The target was 5-carboxymethyl-2-hydroxymuconate isomerase from Moraxella atlantae: MPHLIIETSQNLSIPDPERLMQQIHQALFATGQVKALNDLKSRLYQSKHSLVGDGCTAEHFIMVQLYLMAGRDAATIAHLCQVVADTIAQFFATHLPNNDPQKPLQICVNPVELGAQYTKRNVHI

The starting binder was a 115-residue nanobody: QLQLVESGGGLVQAGGSMRLSCAASRNIADILMGWHRQAPGKQRELVAKIFKQYSSYADSVKGRFTISRDNTKNTVYLQMNSLKVEDTAVYYCAADDFDEGKEYWGQGTQVTVSS

Predicted complex (target, then binder):
């Protein structure tokens, strides 16, 4: 049931985006707050144009919208957001390309409650 | 290929404690690890899982069992406290390696809880 929409600033180097998404899914699943691993669905978009502040520094951001079913308490939702943010931070700490000096990266996670009319249907194609 | 070897099983009285170990043949830092158990005549069931610092438990063991790992030793542990006769089972270590799309299993270790 959870969906993740992952948006990044332009030109952010992500050295294996499918592994990043898989690590986020594994971390969320390991919390016990998701029934099945295949309920987690992620997509990653990189902005064509982006700006941080006045643009004087080479800062990057990642913004995650974490879509969740209703019914979790606030402490659980906050924990799941922390799980996503920490997993992204650990990924970049481990998988930096070319050993470049770390660039500033803001990791932002927003929980979004799915509406009461949210519908999921499984079919075979 | 990943090999998993469980140890630490045996006979224990109800109310006692036991720690299982699962030694992996390579680094498990980025691998989802778990303990499963199978009682006689029953299906194998998940007991606990861990990925990095995140862990969770089956309701039947929550508060009594603790999964942990030591990445420097490539080892996963299951600390079992307040053991009950119904905890009697063969306990299996499992790894879910997403890079290979494959599950790996240990040989299992017997835990017997006597009343």
């Amino acid at each position: 049931m959870p969906h993740l929409i992952i948006e990044t600033s332009q030109n952010l180097s992500i050295p294996d985006p499918e592994r990043l998404m898989q690590q986020i899914h594994q971390a969320l699943f390991a919390t016990g707050q998701v029934k099945a691993l295949n309920d987690l669905k992620s997509r990653l978009y990189q902005s064509k144009h982006s700006l941080v502040g006045d643009g004087c520094t080479a800062e990057h951001f990642i913004m995650v919208q974490l879509y969740l079913m209703a019914g979790r308490d606030a402490a659980t939702i906050a924990h799941l957001c922390q799980v996503v943010a920490d997993t992204i931070a650990q990924f970049f700490a481990t998988h930096l390309p070319n050993n470049d000096p770390q660039k500033p990266l803001q990791i932002c996670v927003n929980p979004v409650e799915l509406g009461a009319q949210y519908t999921k249907r499984n079919v075979h194609i | 290929q990943l090999q998993l070897v469980e140890s630490g099983g045996g006979l224990v009285q109800a109310g006692g404690s036991m720690r299982l170990s699962c030694a992996a043949s390579r680094n498990i830092a980025d691998i989802l690890m778990g303990w499963h158990r199978q009682a006689p005549g029953k299906q194998r069931e998940l007991v606990a899982k861990i990925f990095k610092q995140y862990s969770s438990y089956a309701d039947s063991v929550k508060g009594r069992f603790t999964i942990s790992r030591d990445n420097t030793k490539n080892t996963v542990y299951l600390q079992m406290n307040s053991l009950k006769v119904e905890d009697t089972a063969v306990y299996y270590c499992a790894a879910d390696d997403f890079d290979e799309g494959k599950e790996y299993w240990g040989q299992g270790t017997q835990v017997t809880v006597s009343s």

Nothing here was measured in a lab; the structures and binding outcomes are all computed predictions. Residues are numbered sequentially along each chain, not by an antibody scheme.

The site centered on a target helix spanning roughly R19 to T31. From the binder's CDR2, F51 and Y54 lay against this helix, while K49 and S56 hydrogen-bonded to the backbone near its end. Binder L32, in CDR1, rested on target F29. In CDR3, F98 met target Q22, Q26 and L37, and D99 formed a salt bridge with target R19. Each round mutated the baseline, meaning the best design so far, and only an improvement replaced it.

Round 1 compared F51Y/S56T with the baseline, and its predicted binding was far worse. Binder F51 had covered target Q23, Q26 and A27, while S56 had hydrogen-bonded to the backbone of target A30 and G32. The variant could not be placed reliably. The added hydroxyl or methyl may have crowded a close fit, but neither was tested alone.

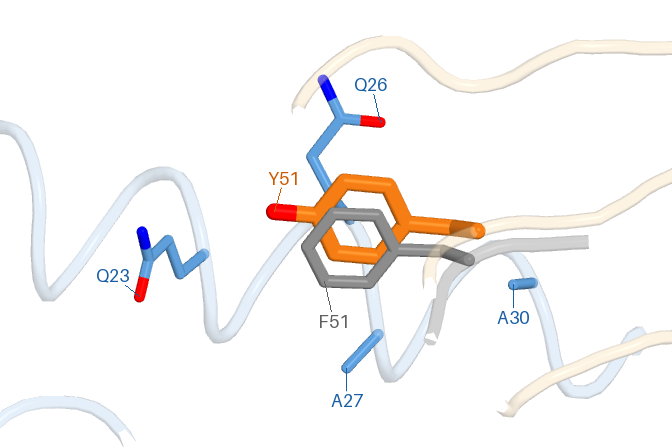
F51Y is shown with the old side chain in gray, the new one in orange, and target Q23, Q26, A27 and A30 in blue. Here and below, any dashes link polar atoms that lie close in one sampled model; a bond that most other predictions lack is treated as absent in the text.

With D99Q in round 2, the binder was predicted to bind about as before. The salt bridge to target R19 gave way to packing against R19 and hydrogen bonds with target R19 and Q22. The neutral amide apparently made up for the lost charge, but the mutation was not kept.

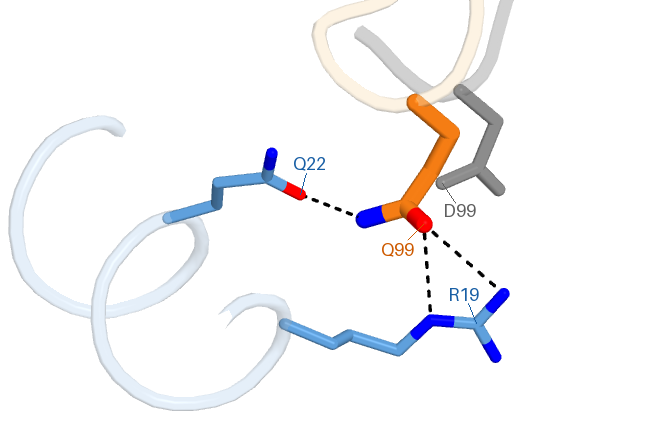
D99Q is shown beside target R19 and Q22.

In round 3, S55I made a weaker predicted binder. This CDR2 serine had only grazed target A30 and T31, and isoleucine grazed A30 alone. Next door, binder S56 lost its hydrogen bond to target G32, suggesting that the branched side chain disturbed the local backbone fit.

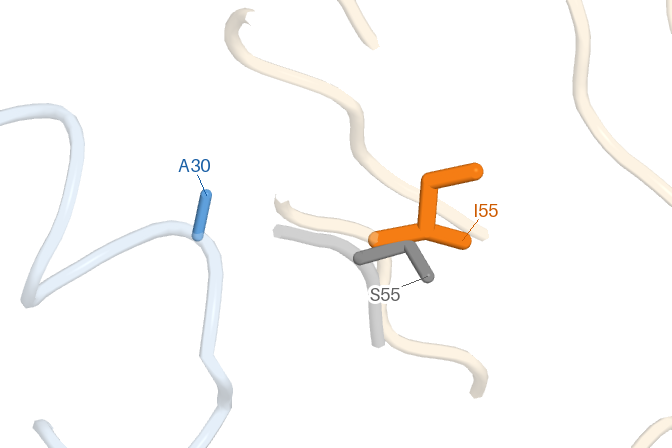
S55I is shown beside target A30.

Round 4 tested K49H, and its computed binding was worse. Histidine still leaned on target F29 but lost lysine's hydrogen bond to that residue's backbone and its packing against target A30. The bond from binder S56 to target G32 went too. Histidine probably lacked the reach to replace lysine's amino group.

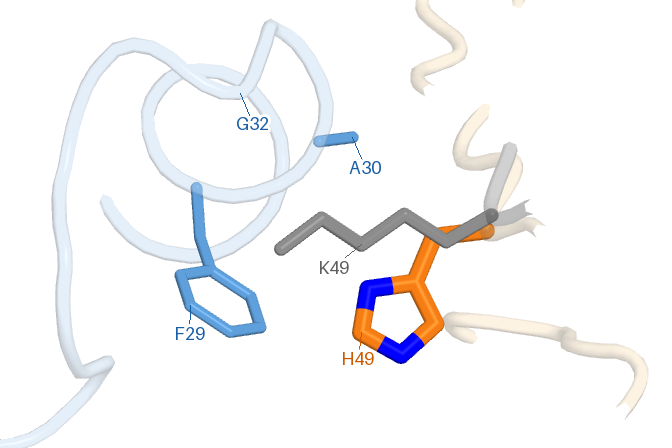
K49H appears with target F29, A30 and G32.

Carrying F51L/F98Q in round 5, the binder was predicted to bind far less readily. The pair removed one ring from target Q23, Q26 and A27 and another from target Q22, Q26 and L37, and no dependable complex emerged. Lost packing surface was a likely cause, though this round could not apportion it.

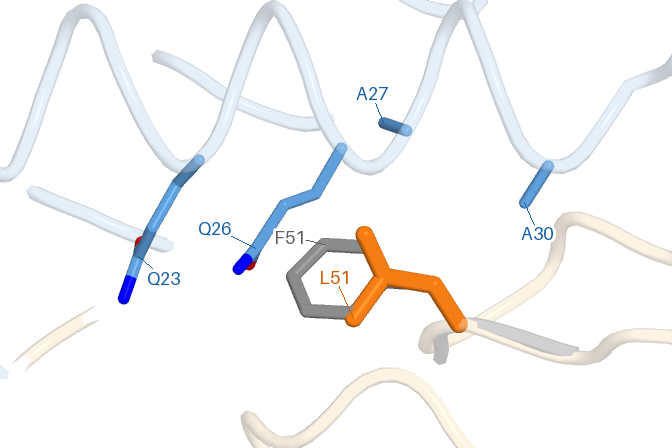
F51L is overlaid on the earlier pose, near target Q23, Q26, A27 and A30.

Round 6's variant, Y54H, was expected to be a far weaker binder. Tyrosine had spanned target A27, A30, T31 and V83, whereas histidine reached only A27 and V83. A smaller, more polar ring seemed a poor cover for this largely nonpolar patch.

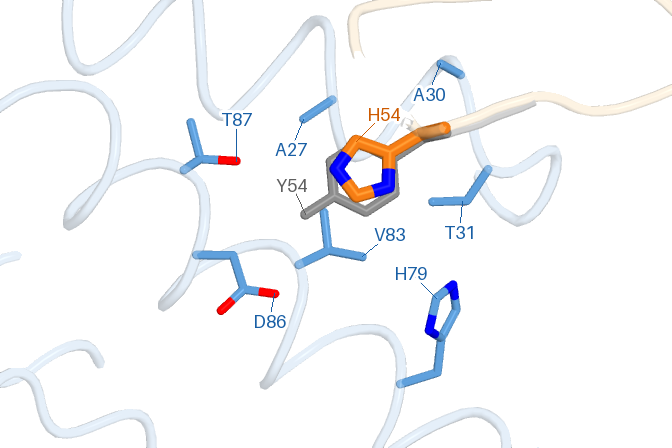
Y54H is shown among target residues including A27, A30, T31 and V83.

Round 7 set D30K/F51Y against the baseline, and predicted binding was far worse. Binder D30, in CDR1, had only brushed target Q23 and Q26, where binder F51 packed closely. The variant had no trustworthy pose. Sharing F51Y with round 1 cast suspicion on the extra hydroxyl, without clearing the charge reversal.

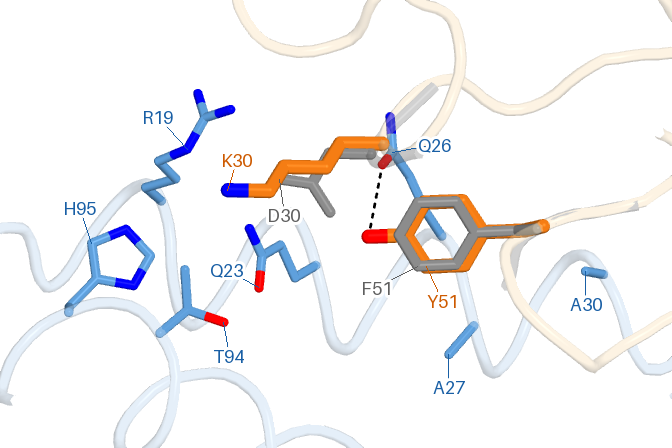
D30K/F51Y appears with target residues including R19, Q23, Q26, A27 and H95.

With K52L/D99R in round 8, modelled binding stayed about the same. At binder position 52, in CDR2, light contact with target Q23 and Q90 narrowed to Q90 alone. Binder R99 packed against target R19, placing two positive charges where the salt bridge had been. The pair was not kept, but it again suggested that the bridge was dispensable.

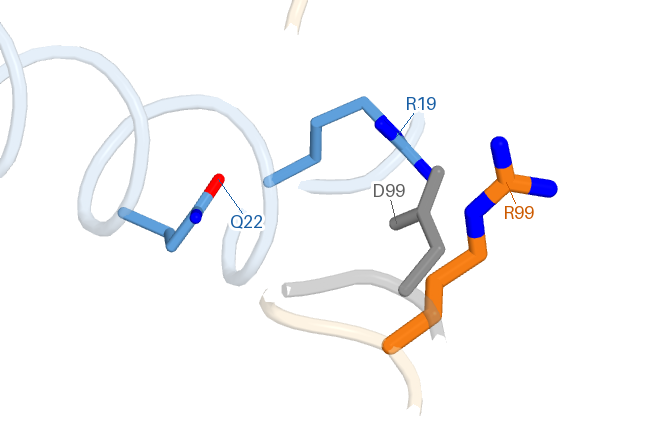
D99R is shown beside target R19 and Q22.

In round 9, L32F/Y54Q produced a far weaker predicted binder. Binder L32 had rested on target F29, and Y54 on the patch from target A27 to V83; their replacements could not be located with confidence. Losing the tyrosine ring would fit round 6, although extra bulk beside target F29 may also have hurt.

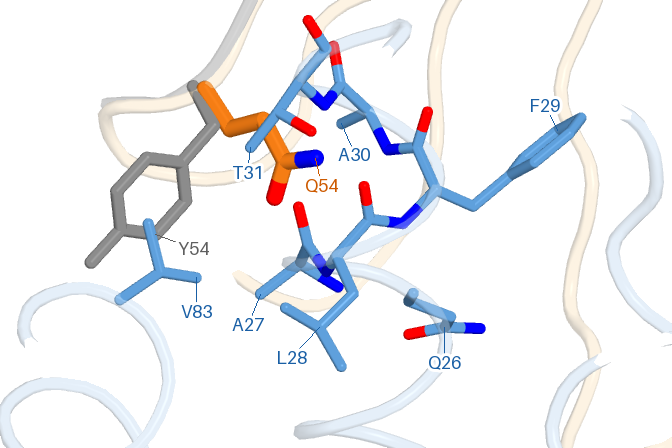
Y54Q is overlaid on the earlier pose, near target A27, A30, T31 and V83.

Round 10 evaluated K52S/S55W, and its computed binding was far worse. Both original residues were peripheral, binder K52 skimming target Q23 and Q90 and binder S55 skimming target A30 and T31. No reliable arrangement was found for the variant. Together with S55I, this hinted at limited room at position 55, though K52S could have contributed.

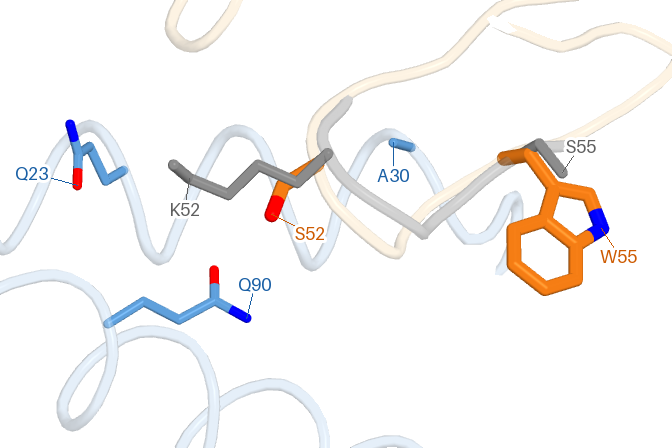
K52S/S55W is overlaid on the earlier pose, near target Q23, A30 and Q90.

With Q53Y in round 11, the binder was predicted to bind less readily. This CDR2 position went from a glancing contact with target Q90 to packing against it. The contacts did not explain the decline.

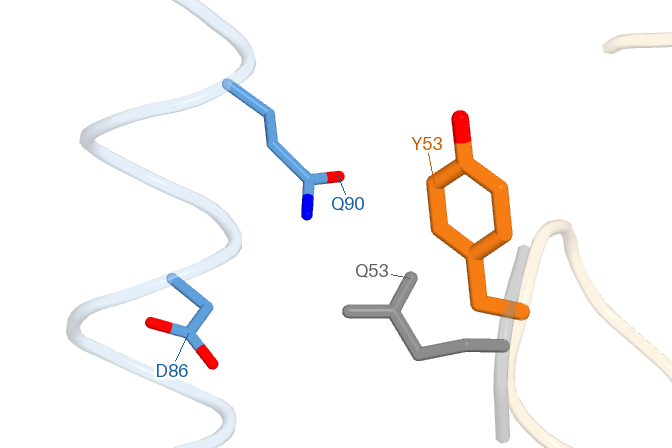
Q53Y is shown beside target D86 and Q90.

Round 12's variant, D30E, was a stronger predicted binder and became the baseline. Aspartate had scarcely reached target Q23 and Q26, but glutamate hydrogen-bonded to target Q23 and H95. Binder K52 also gained a hydrogen bond to target Q23. One extra methylene apparently brought the same acidic group within reach of useful partners.

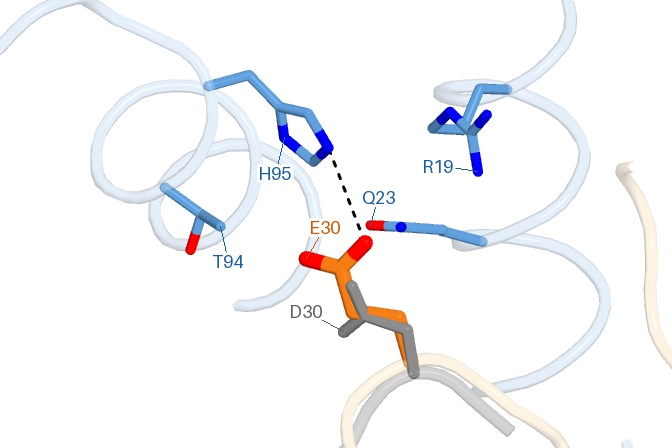
D30E appears with target R19, Q23, T94 and H95.

Round 13 compared F98Q/D99E with this new baseline, and predicted binding was far worse. Binder F98 had by now shifted onto target E18, R19 and Q22, whereas glutamine lay against target Q26 and L37. Binder L32 lost its packing with target Q26. Binder E99 kept the salt bridge to target R19 but approached target D16, where like charges may have repelled.

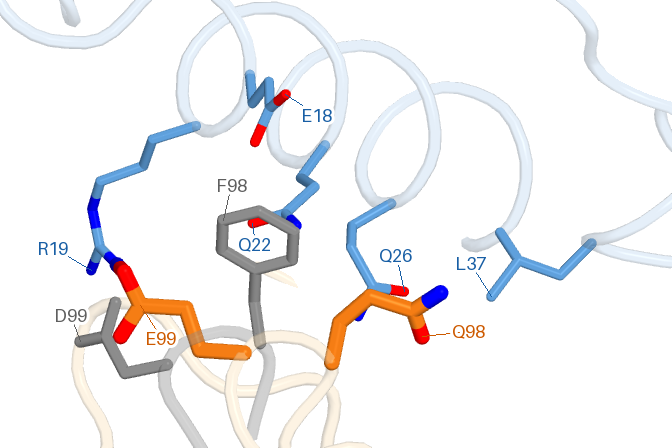
F98Q/D99E appears with target E18, R19, Q22, Q26 and L37.

With F98Q alone in round 14, the binder was expected to bind less readily. Glutamine touched target Q22, Q26 and L37 but left target E18 and R19, whose aliphatic stems may suit a flat ring better. The milder decline implied that D99E had added to the damage in round 13.

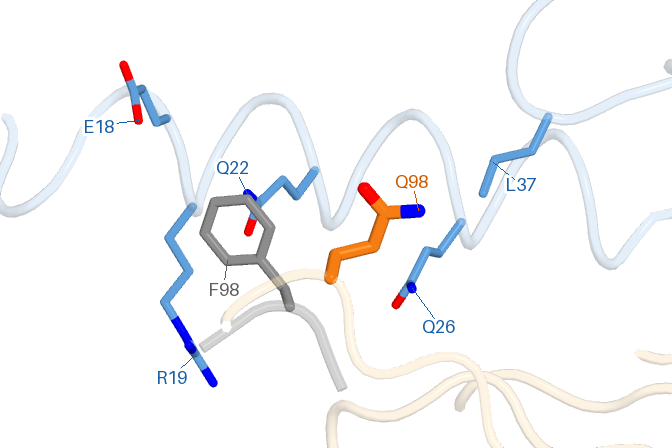
F98Q appears with target E18, R19, Q22, Q26 and L37.

In round 15, K52L/D99Q made a stronger predicted binder, and both mutations joined D30E in the baseline. Binder position 52 traded its hydrogen bond to target Q23 for faint contact with target T87 and Q90. Position 99 lost its salt bridge and merely brushed target R19, while binder F98 stopped packing against target E18 and R19. These losses did not explain the gain, and neither mutation was tested alone on this baseline.

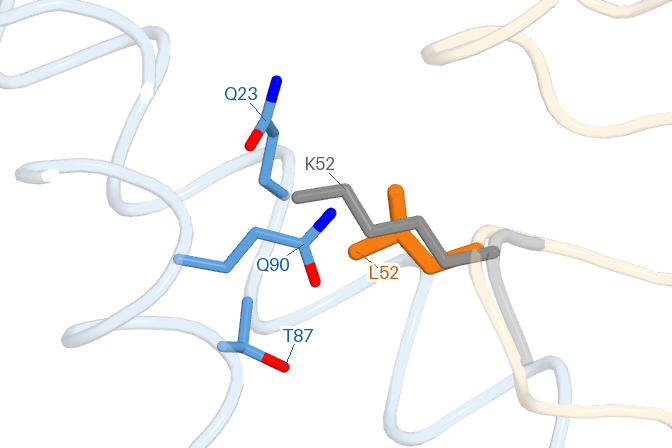
K52L is shown beside target Q23, T87 and Q90.

Round 16 tested F51L, and its computed binding was far worse. With the ring gone from target Q23, Q26 and A27, the binder had no convincing placement. This single mutation suggested that hydrophobicity was not enough, and that the helix favored phenylalanine's broad, flat face.

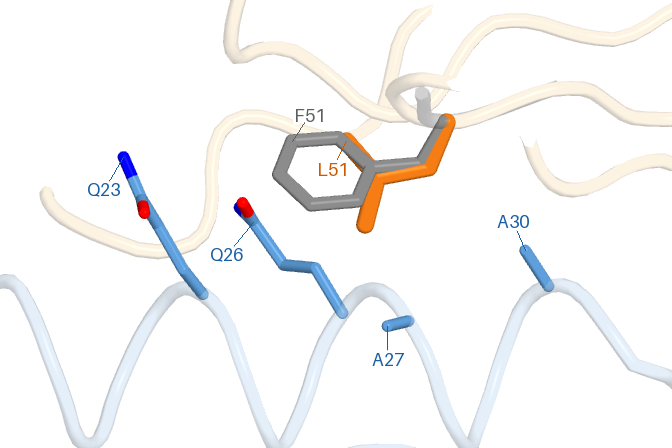
F51L appears with target Q23, Q26, A27 and A30.

Carrying L52N/Q99W in round 17, the binder was predicted to bind less readily. Both positions had made only light contact before. Now binder N52 hydrogen-bonded to target Q90, and W99 covered target E18, R19 and Q22. Binder L32 and F98 also gained packing with target A30 and Q26, respectively. Burying polar groups can cost more than new contacts repay, but the cause here was unclear.

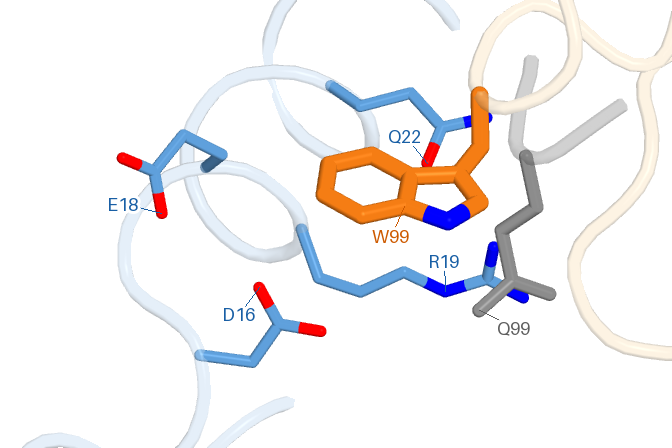
Q99W appears near target D16, E18, R19 and Q22, with the old binder overlaid on the new pose.

Round 18's variant, Y54A/S56Y, was expected to be a far weaker binder, and its position on the target was uncertain. It removed the ring covering target A27, A30, T31 and V83, and put a large one where serine had bonded to the backbone of target A30 and G32. Lost packing, crowding or both could have been responsible.

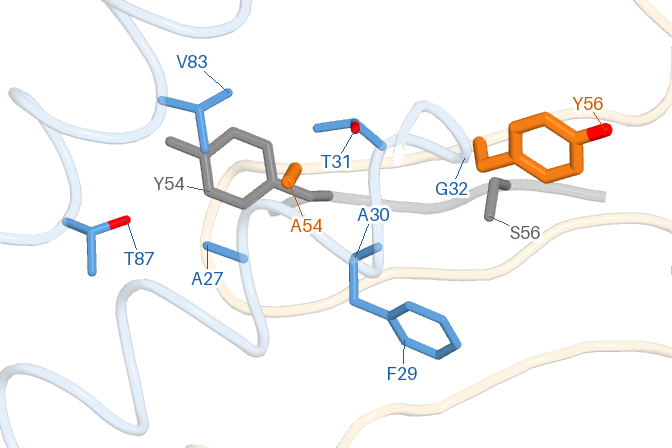
Y54A/S56Y appears with target residues including A27, A30, T31, G32 and V83.

The best design overall carried D30E/K52L/D99Q, with far better predicted binding than the start and a confidently modelled interface: QLQLVESGGGLVQAGGSMRLSCAASRNIAEILMGWHRQAPGKQRELVAKIFLQYSSYADSVKGRFTISRDNTKNTVYLQMNSLKVEDTAVYYCAADDFQEGKEYWGQGTQVTVSS

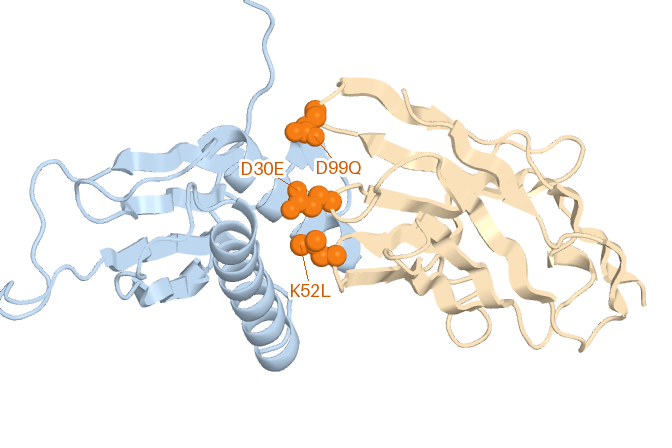
The final complex is shown with the target in pale blue, the binder in pale orange, and the D30E/K52L/D99Q side chains as orange spheres.

Against this target, the predictions favored an intact CDR2 core. That meant phenylalanine at binder position 51 over target Q23, Q26 and A27, and tyrosine at 54 over target A27, A30, T31 and V83. It also meant a long hydrogen-bond donor, lysine, at 49 to reach the backbone of target F29. Binder S56 held the backbone of target A30 and G32, and binder L32 rested on target F29, though neither was mutated alone.

Around that core, the predictions favored glutamate at binder position 30, which in the final model hydrogen-bonded to target Q23 and H95 and formed a salt bridge with target R19. They preferred phenylalanine to glutamine at binder position 98, beside target Q22, and favored the uncharged pairing of binder L52 and Q99. They argued against shrinking the binder's interface rings, adding bulk at 53 or 55, and probably extending an acid from 99 toward target D16. Extra contacts at the rim did not by themselves mean better predicted binding.